Designing a minibinder against a bacterial ABC transporter domain

A phenylalanine on one of the target's helices stands out at this site, with several binder side chains gathered around its ring. The target is a bacterial ABC transporter domain-containing protein, and the binder is a 67-residue miniprotein. All structures and outcomes here are computed predictions, and none has been measured.

Target sequence: MNPGPVILEAVRLTKKIGKREVVKDVSFSVRAGEVFGFLGPNGAGKTTTIRMLTGLVRPSGGRVTVCGFDIRRDFLKAVRQIGCLIEYPEMYPYLTGWENLEHFQRMTPGIPKSRIGEVAEMTGLADRIHDRVSTYSLGMRQRLGIAQSLLGRPKILILDEPTNGLDPFGMQEMRTFIRRLAAEEGVGVLISSHLLNEIQLVADRVAILSDGKIIHSGTVGELLARKEKVRWRISPLETGKRILKEEGVDLYEEDGFLIASHRPEKAHLFNEKLVKNGAQVFQIETKLPTLEDLFMELTGGTSR

Starting binder: MKFSDSLFPGAVIYNGKTKYVVLARLSNGNYLVIPYDDDDDDDDDREFYEYDPKTGELIQVTEEDLL

The two are predicted to dock like this:
């Protein structure tokens, strides 16, 4: 699949609030049809960055372009291309989903009433759009808020913590919806989240933030490449340790297993050597890499 | 004032004869708006306002409020 064009670009974004540098030299881009994860703990600078991306907050340095429009010099042209949801929106709970969208549609010149049905269908609310919002789940209210932000036909959708407060099924539904929206409508989607492993399941590319800086970025596959570990259950354990160490494999012991840092494809080579040297191998199991593991590694081993 | 609501740029309101572009709905039900001016739409001097649709009142929004 060829990547779409870049629709949102941040270059060396910096924000100082008083003497604190809250956002420090942040650069990234989002492409059409791409789900981009902007990940990190609370307080890492995610929301302040989003407010600079949308032109609500003036950067101390750097620039933002949206569809080729500079957010500072071409503000209205740029911001028209952005749909943004920072928290779940407050809707009129006694009105239907349709009535809520119609309220906003009437305020927006050039958007026909037929657009309401389109965004209801895009967000999976068509069957419930005529029910009162008071009957909506939190996930449905969030999807209604996204439908509202889509009324103006933006090229990029920015979602700040879109799974916050959802139960596991609601999180899965939201991830599926986001992936489908990007794929079918060609909208670029930027998701900020502190839930690295949840967004790993939906994002194509990510930037991982700590203390206002991007500490790593790239495709999820590239970031986790060569991070697989292999769990070995070997008897005698000390024979397993010796032989794997002789092969140059970094390893540690956990719950009676040896956890080895090597490509899973090499397991057959090590298994042959272990058996030839009198070891019994009872289990060989790939341990799946996660973005949380990577984050802990990159922040200097403060993790366990 | 809270800027924790959705953005839906492109909506327009009038307060008297003055045209404003609506950028967002705020959690208190008011709107974040800017004055519309074809000659001035890309200036660093942009001033944001909170607009109360019930009263028509405009209150200038500070950078502290937007952070």
């Amino acid at each position: 699949m060829n990547p779409g064009p870049v629709i949102l670009e941040a270059v060396r974004l910096t924000k100082k609030i008083g003497k604190r540098e809250v956002v420090k030299d942040v650069s990234f881009s989002v492409r059409a049809g791409e789900v981009f994860g902007f990940l990190g703990p609370n307080g890492a600078g995610k929301t302040t960055t989003i407010r600079m991306l949308t032109g609500l907050v003036r950067p101390s340095g750097g620039r933002v372009t949206v569809c080729g429009f500079d957010i500072r010099r071409d503000f209205l042209k740029a911001v028209r291309q952005i749909g943004c949801l920072i928290e779940y929106p407050e809707m009129y709970p006694y009105l239907t989903g349709w009535e809520n969208l119609e309220h906003f549609q009437r305020m927006t010149p050039g958007i026909p009433k037929s657009r309401i049905g389109e965004v209801a269908e895009m967000t999976g609310l068509a069957d419930r759009i005529h029910d009162r919002v008071s009957t909506y789940s939190l996930g449905m209210r969030q999807r209604l808020g996204i439908a509202q932000s889509l009324l103006g036909r933006p090229k990029i959708l920015i979602l700040d913590e879109p799974t916050n407060g959802l139960d596991p099924f609601g999180m899965q539904e939201m991830r599926t919806f986001i992936r489908r929206l990007a794929a079918e409508e060609g909208v670029g989607v930027l998701i900020s989240s502190h839930l690295l492993n949840e967004i790993q399941l939906v994002a194509d590319r990510v930037a991982i933030l700590s203390d206002g800086k991007i500490i790593h970025s790239g495709t999820v596959g590239e970031l986790l490449a060569r991070k697989e570990k292999v769990r070995w259950r070997i008897s005698p354990l000390e024979t397993g340790k010796r032989i794997l160490k002789e092969e140059g494999v970094d390893l540690y012991e956990e719950d009676g297993f040896l956890i080895a840092s090597h490509r899973p494809e090499k397991a057959h080579l090590f298994n042959e050597k272990l058996v030839k040297n009198g070891a019994q191998v009872f289990q060989i199991e790939t341990k799946l890499p996660t973005l949380e593991d990577l984050f802990m590694e990159l922040t200097g081993g403060t993790s366990r | 004032m809270k800027f924790s609501d959705s953005l839906f740029p492109g909506a327009v309101i009038y307060n008297g004869k003055t045209k404003y572009v609506v950028l967002a709905r705020l959690s208190n039900g008011n709107y974040l708006v800017i004055p519309y001016d074809d000659d001035d739409d890309d200036d660093d001097d942009r001033e944001f306002y909170e607009y109360d649709p019930k009263t028509g009142e405009l209150i200038q929004v500070t950078e502290e409020d937007l952070l």

That phenylalanine is target Phe75, met by binder Leu23, Ile34, Arg46 and Phe48. Each step is compared with the baseline, the best design so far, and its substitutions carry forward only if it ranks higher. Substituted residues always belong to the binder, and the partners they touch to the target.

Step 1 is Phe3→Tyr, at a loop residue that grazes Arg51 and Ile86. The ranking is essentially unchanged. Tyrosine only brushes Arg51 and Glu87, so its hydroxyl seems to find no useful partner.

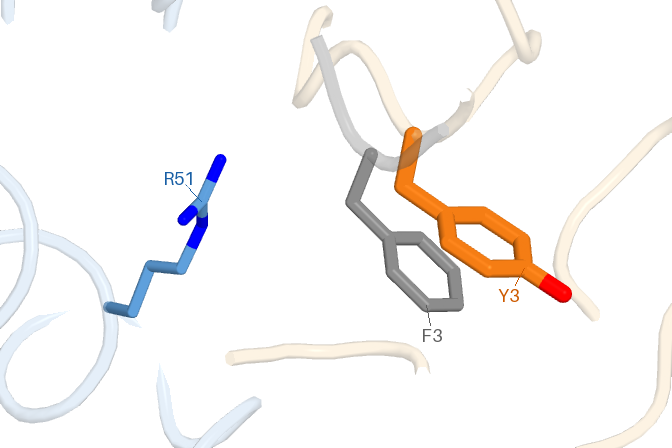
Phe3→Tyr near target Arg51, with the old side chain gray, the new one orange and target residues blue. These views use one predicted model apiece and draw its polar contacts as dashes; some don't hold up in repeat predictions, and the text doesn't count them.

Step 2, Tyr31→Phe, alters a residue in the fourth strand that hydrogen-bonds to His103 and packs against Met107. Predicted stability holds level. The ring stays on Met107, suggesting that the lost hydrogen bond contributes little.

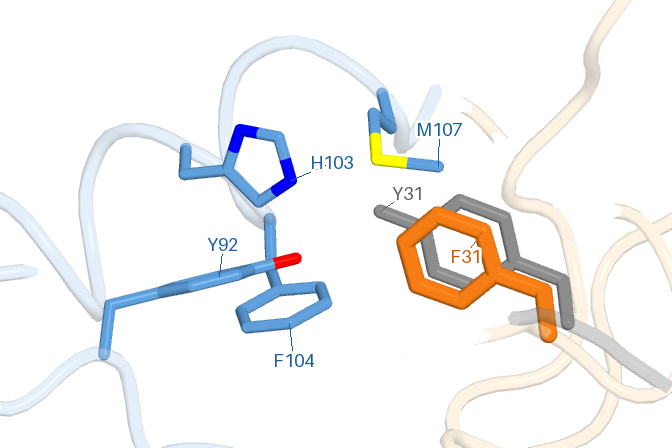
Tyr31→Phe with target Tyr92, His103, Phe104 and Met107.

Step 3 makes Val12→Ser in the second strand, where valine touches Pro109 and forms a backbone hydrogen bond with Met107. The variant ranks alongside the baseline. Serine loses Pro109 but keeps the backbone bond, which needs no particular side chain.

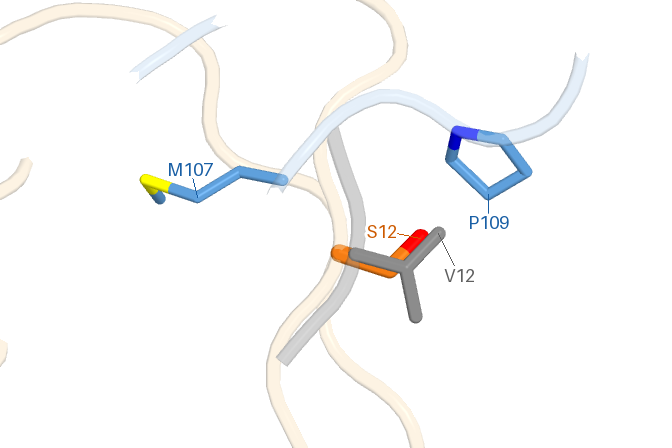
Val12→Ser beside target Met107 and Pro109.

Step 4 combines Leu32→Phe and Arg46→His. Leu32, in the fourth strand, hardly reaches Leu56; Arg46, in a loop, rests on Phe75 and hydrogen-bonds to the backbone of Arg72, close to that residue's like charge. The pair is predicted to destabilize the complex. Phe32 gains Leu56 and His46 retains Phe75, while the bond to Arg72 and binder Pro9's contact with Val79 disappear. The larger ring at 32 may disturb the fit, but neither substitution is tested alone.

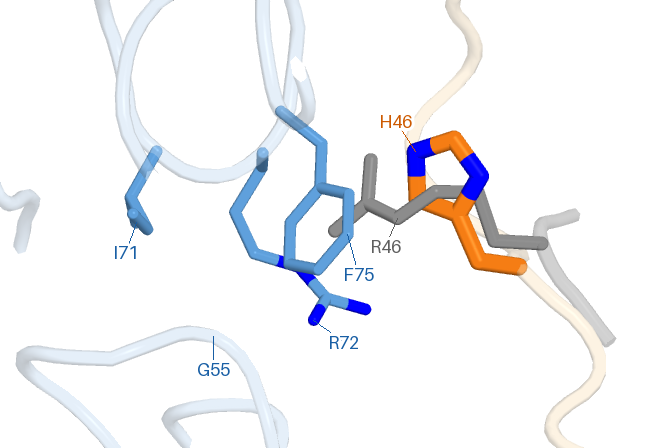
Arg46→His with target Gly55, Ile71, Arg72 and Phe75.

Step 5 pairs Arg25→Tyr with Asp44→Asn. Arg25, in the third strand, lies against Tyr92, and the loop residue Asp44 forms salt bridges with Arg58 and Arg72. The rank hardly moves. Tyr25 settles on Phe104, and Asn44 has just a backbone hydrogen bond to Arg58. Exposed salt bridges compete with water, which may explain why their loss is tolerated.

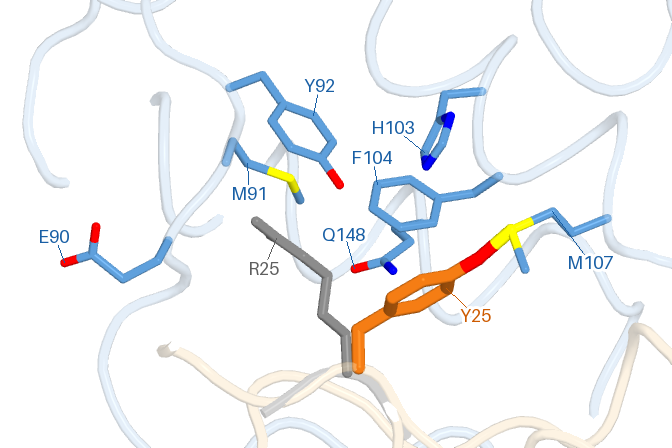
Arg25→Tyr among target Glu90, Met91, Tyr92, His103, Phe104, Met107 and Gln148.

Step 6 is Asp5→Met in the first strand, where aspartate makes only glancing contact with Cys84, Ile86, Pro89 and Glu90. This substitution is predicted to stabilize the complex and becomes the baseline. Met5 pairs its backbone with Cys84, formerly the partner of binder Leu7, so the strand appears to have shifted. Removing a charge from a largely nonpolar surface, near acidic Glu90, is a plausible reason for the gain.

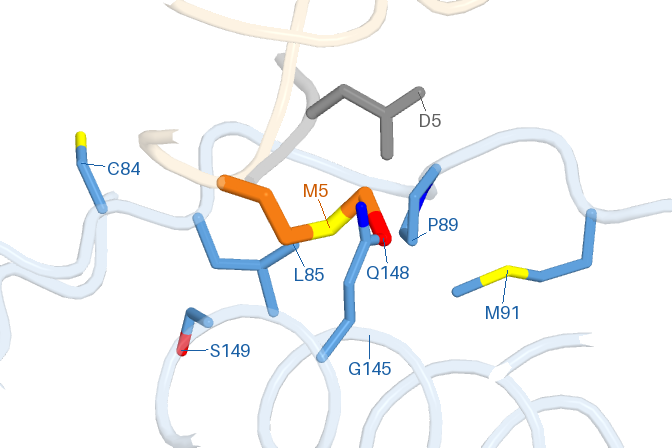
Asp5→Met near target Cys84, Leu85, Pro89, Met91 and Gln148, with the old binder laid onto the new pose.

Step 7 brings together Ala11→Arg and Arg46→Gln. Ala11, in the second strand, touches Met107, and Arg46 still contacts Phe75 and the Arg72 backbone. No clear change in stability is predicted. Arg11 forms a backbone bond with Met107, and Gln46 keeps only Phe75. Losing the bond to Arg72 therefore seems insufficient to explain step 4.

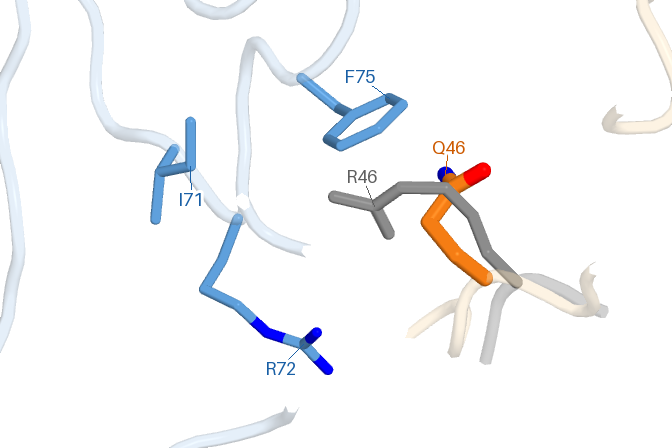
Arg46→Gln beside target Ile71, Arg72 and Phe75.

Step 8 returns to Phe3→Tyr, with the phenylalanine now nestled against Leu56 and Ile86. The two designs rank about equally. Tyrosine leaves both partners and skims Arg51; new contacts elsewhere, from binder Ser4 to Glu87 and binder Pro9 to Val79, may compensate.

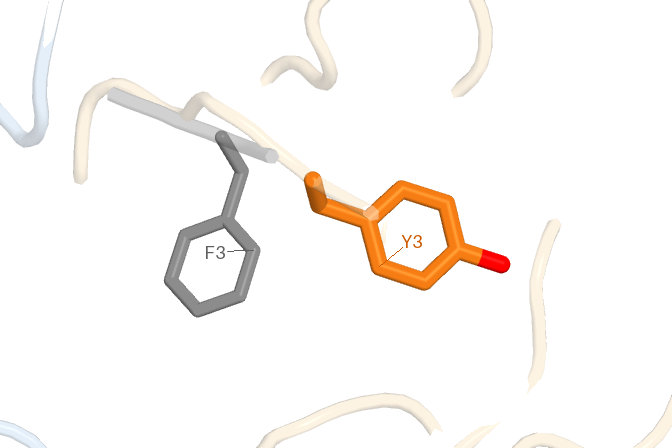
Phe3→Tyr, with the old binder laid onto the new pose.

Step 9, Met5→Leu, replaces the residue paired with the Cys84 backbone. The prediction is neutral, so methionine stays. Leucine packs against Leu56 and Ile86 and pairs with the Ile86 backbone instead. Nonpolar character here probably matters more than exact shape.

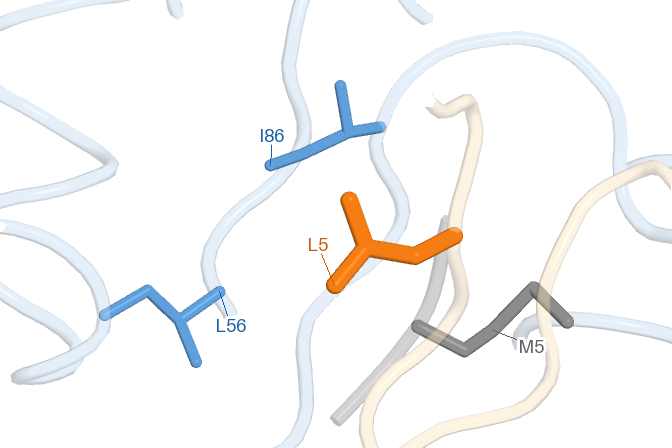
Met5→Leu with target Leu56 and Ile86, the old binder laid onto the new pose.

Step 10 makes Asp44→Glu and Glu63→Asp, both in loops. Asp44 has a salt bridge with Arg72 and a backbone bond to Arg58; Glu63 has a salt bridge with Lys15 and bonds to the Arg58 backbone. The result ranks level with the baseline. Glu44 pairs with Arg58, while the shorter Asp63 has no lasting partner, again suggesting that these charge pairs are adjustable.

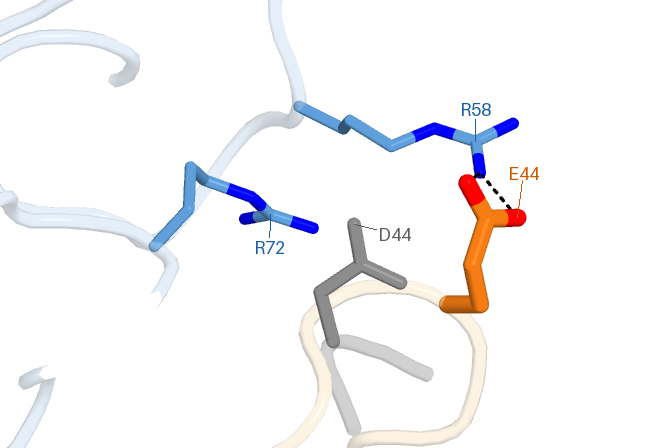
Asp44→Glu with target Arg58 and Arg72.

Step 11 joins Leu7→Met in the first strand to Ala11→Pro in the second. Leu7 now only grazes Thr108, and Ala11 sits on Met107. The design ranks higher, and both substitutions carry forward. Met7 lies against Thr54, Leu56 and Cys84 and restores this position's backbone pairing with Cys84, while Pro11 stays on Met107. Flexible methionine may fit this patch well, and proline may stiffen the adjoining loop, but their contributions cannot be separated.

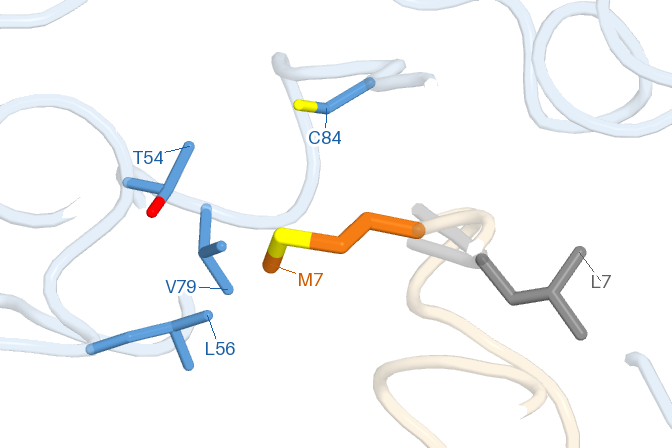
Leu7→Met with target Thr54, Leu56, Val79 and Cys84, the old binder laid onto the new pose.

Step 12 makes Ser6→Val and Phe8→Asn. Ser6, in the first strand, sits loosely near Cys84, Leu85, Pro89, Glu90 and Gln148; Phe8, in the following loop, packs against Phe104 and Gln148. Together they are predicted to stabilize the complex, giving a new baseline. Val6 fits against Leu85, Pro89, Gly145, Gln148 and Ser149, while Asn8 touches Ser149 and hydrogen-bonds to Gln148. Valine favors strands and may fill a hollow that serine leaves loose, with asparagine suiting its polar rim, though the credit belongs to the pair.

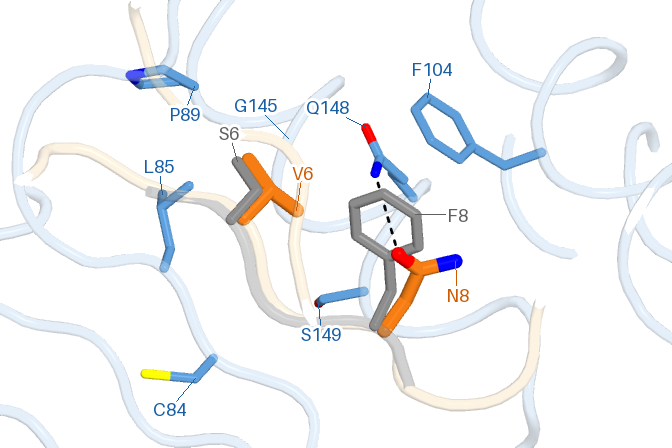
Ser6→Val and Phe8→Asn among target Cys84, Leu85, Pro89, Phe104, Gly145, Gln148 and Ser149.

Step 13 tries Phe3→Tyr on this baseline, where the ring is back to brushing Arg51 and Ile86. It ranks neither higher nor lower. Tyr3 has only a faint contact with Ile86, as fits a peripheral position.

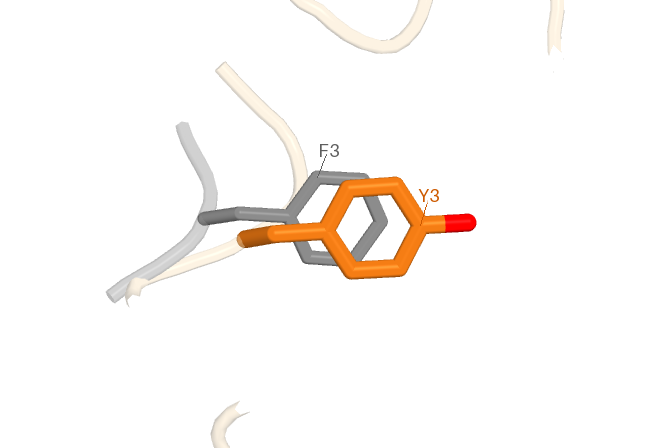
Close-up of the binder's Phe3→Tyr substitution.

Step 14 couples Val21→Met with Asp44→Glu. Val21, in the third strand, touches Leu76, and Asp44 bridges to Arg58 and Arg72. Predicted stability stays much the same. Met21 keeps Leu76, and Glu44 contacts Arg58 and Arg72 but moves its salt bridge to Arg73. The cluster of arginines seems to offer interchangeable partners.

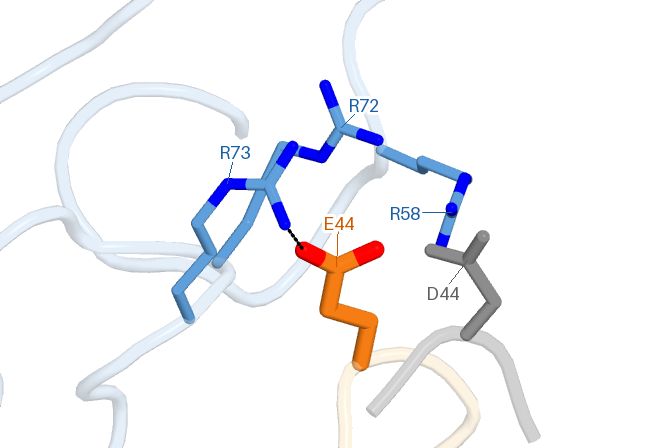
Asp44→Glu among target Arg58, Arg72 and Arg73.

Step 15 makes Asp43→Tyr and Leu66→Ile, both in loops. Asp43 scarcely meets Arg72, while Leu66 rests on Leu56 and bonds through its backbone to Arg51. This design ranks lower. Yet Ile66 keeps both contacts, and Tyr43 spreads over Gly55, Arg58, Arg72 and Phe75, adding hydrogen bonds. Elsewhere binder Val6 loses Ser149 and binder Met7 loses Leu56, so the pair may loosen the first strand. Removing an acid near the arginines could also contribute.

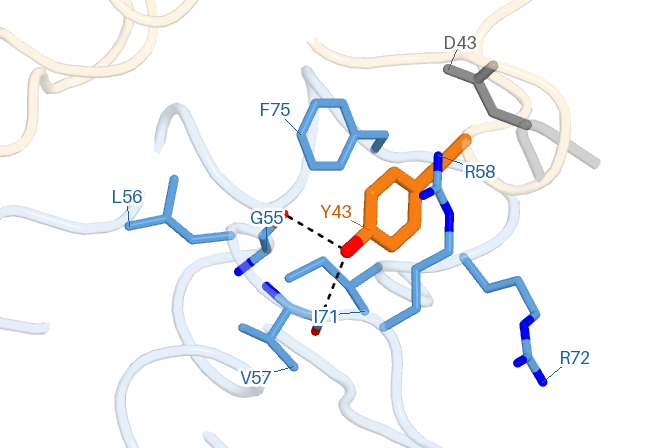
Asp43→Tyr with target Gly55, Leu56, Val57, Arg58, Ile71, Arg72 and Phe75.

Step 16 combines Phe3→Tyr with Arg46→Pro. Phe3 skims Arg51 and Ile86, and Arg46 lies on Phe75 near the positive Arg72. The ranking shows no real difference. Tyr3 remains marginal, Pro46 keeps Phe75, and binder Asp45 takes over the Arg58 salt bridge from binder Asp44. Removing the like charge brings no evident benefit.

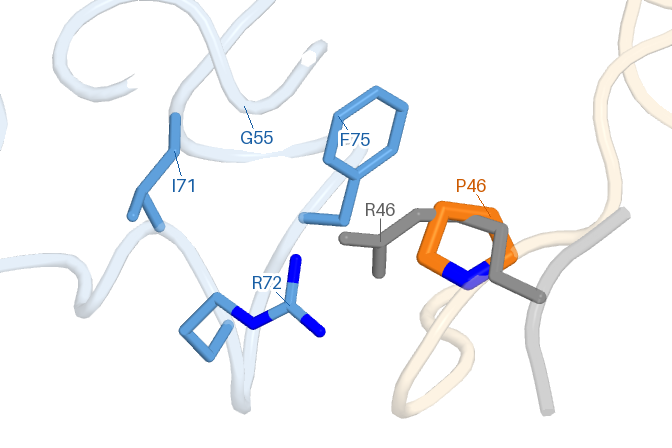
Arg46→Pro with target Gly55, Ile71, Arg72 and Phe75.

Step 17 tests Asp44→Glu alone, replacing the aspartate that bridges to Arg58 and Arg72. The complex is predicted to be about as stable as before. Glutamate barely reaches either arginine, the most direct sign that these salt bridges add little.

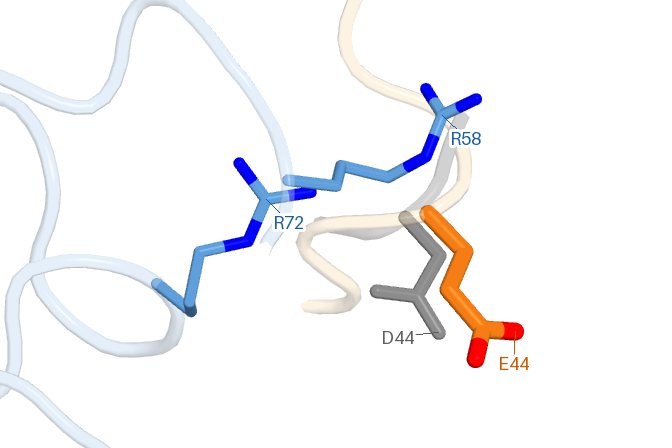
Asp44→Glu near target Arg58 and Arg72.

The best design is the baseline from step 12, carrying Asp5→Met, Ser6→Val, Leu7→Met, Phe8→Asn and Ala11→Pro. It ranks far higher than the start, and its interface is predicted with confidence.

Final binder: MKFSMVMNPGPVIYNGKTKYVVLARLSNGNYLVIPYDDDDDDDDDREFYEYDPKTGELIQVTEEDLL

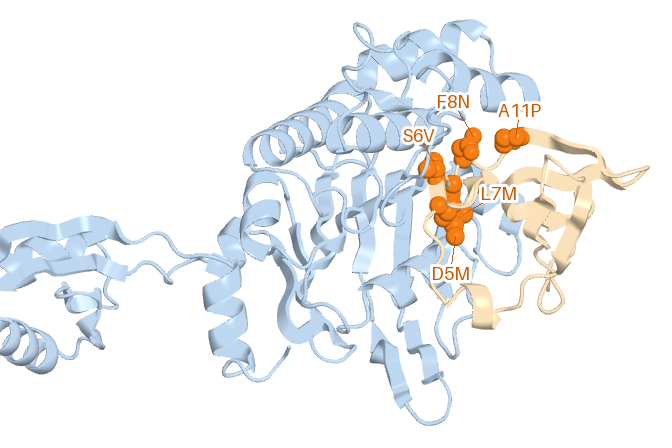
The final complex, with the target pale blue, the binder pale orange and side chains that differ from the start as orange spheres.

The predictions favor a binder whose first strand pairs with the target's backbone, position 5 with Ile86 and position 7 with Cys84. They favor nonpolar side chains along it: methionine or leucine at 5 over Leu56 and Ile86, valine at 6 against Leu85 and Pro89, and methionine at 7 over Thr54 and Leu56. Alongside these, the best design has an amide at 8 for Gln148, and proline at 11 and an aromatic ring at 31 for Met107. Nonpolar residues at 23, 34 and 48 cover Phe75, although no step tests them.

Positions 3, 12, 44 and 46 appear tolerant, and rearranging salt bridges brings no predicted gain. The predictions argue against aspartate at 5, against Phe32 together with His46, and against Tyr43 together with Ile66. Added contacts at the edge are best avoided when they come at the expense of the first strand's fit.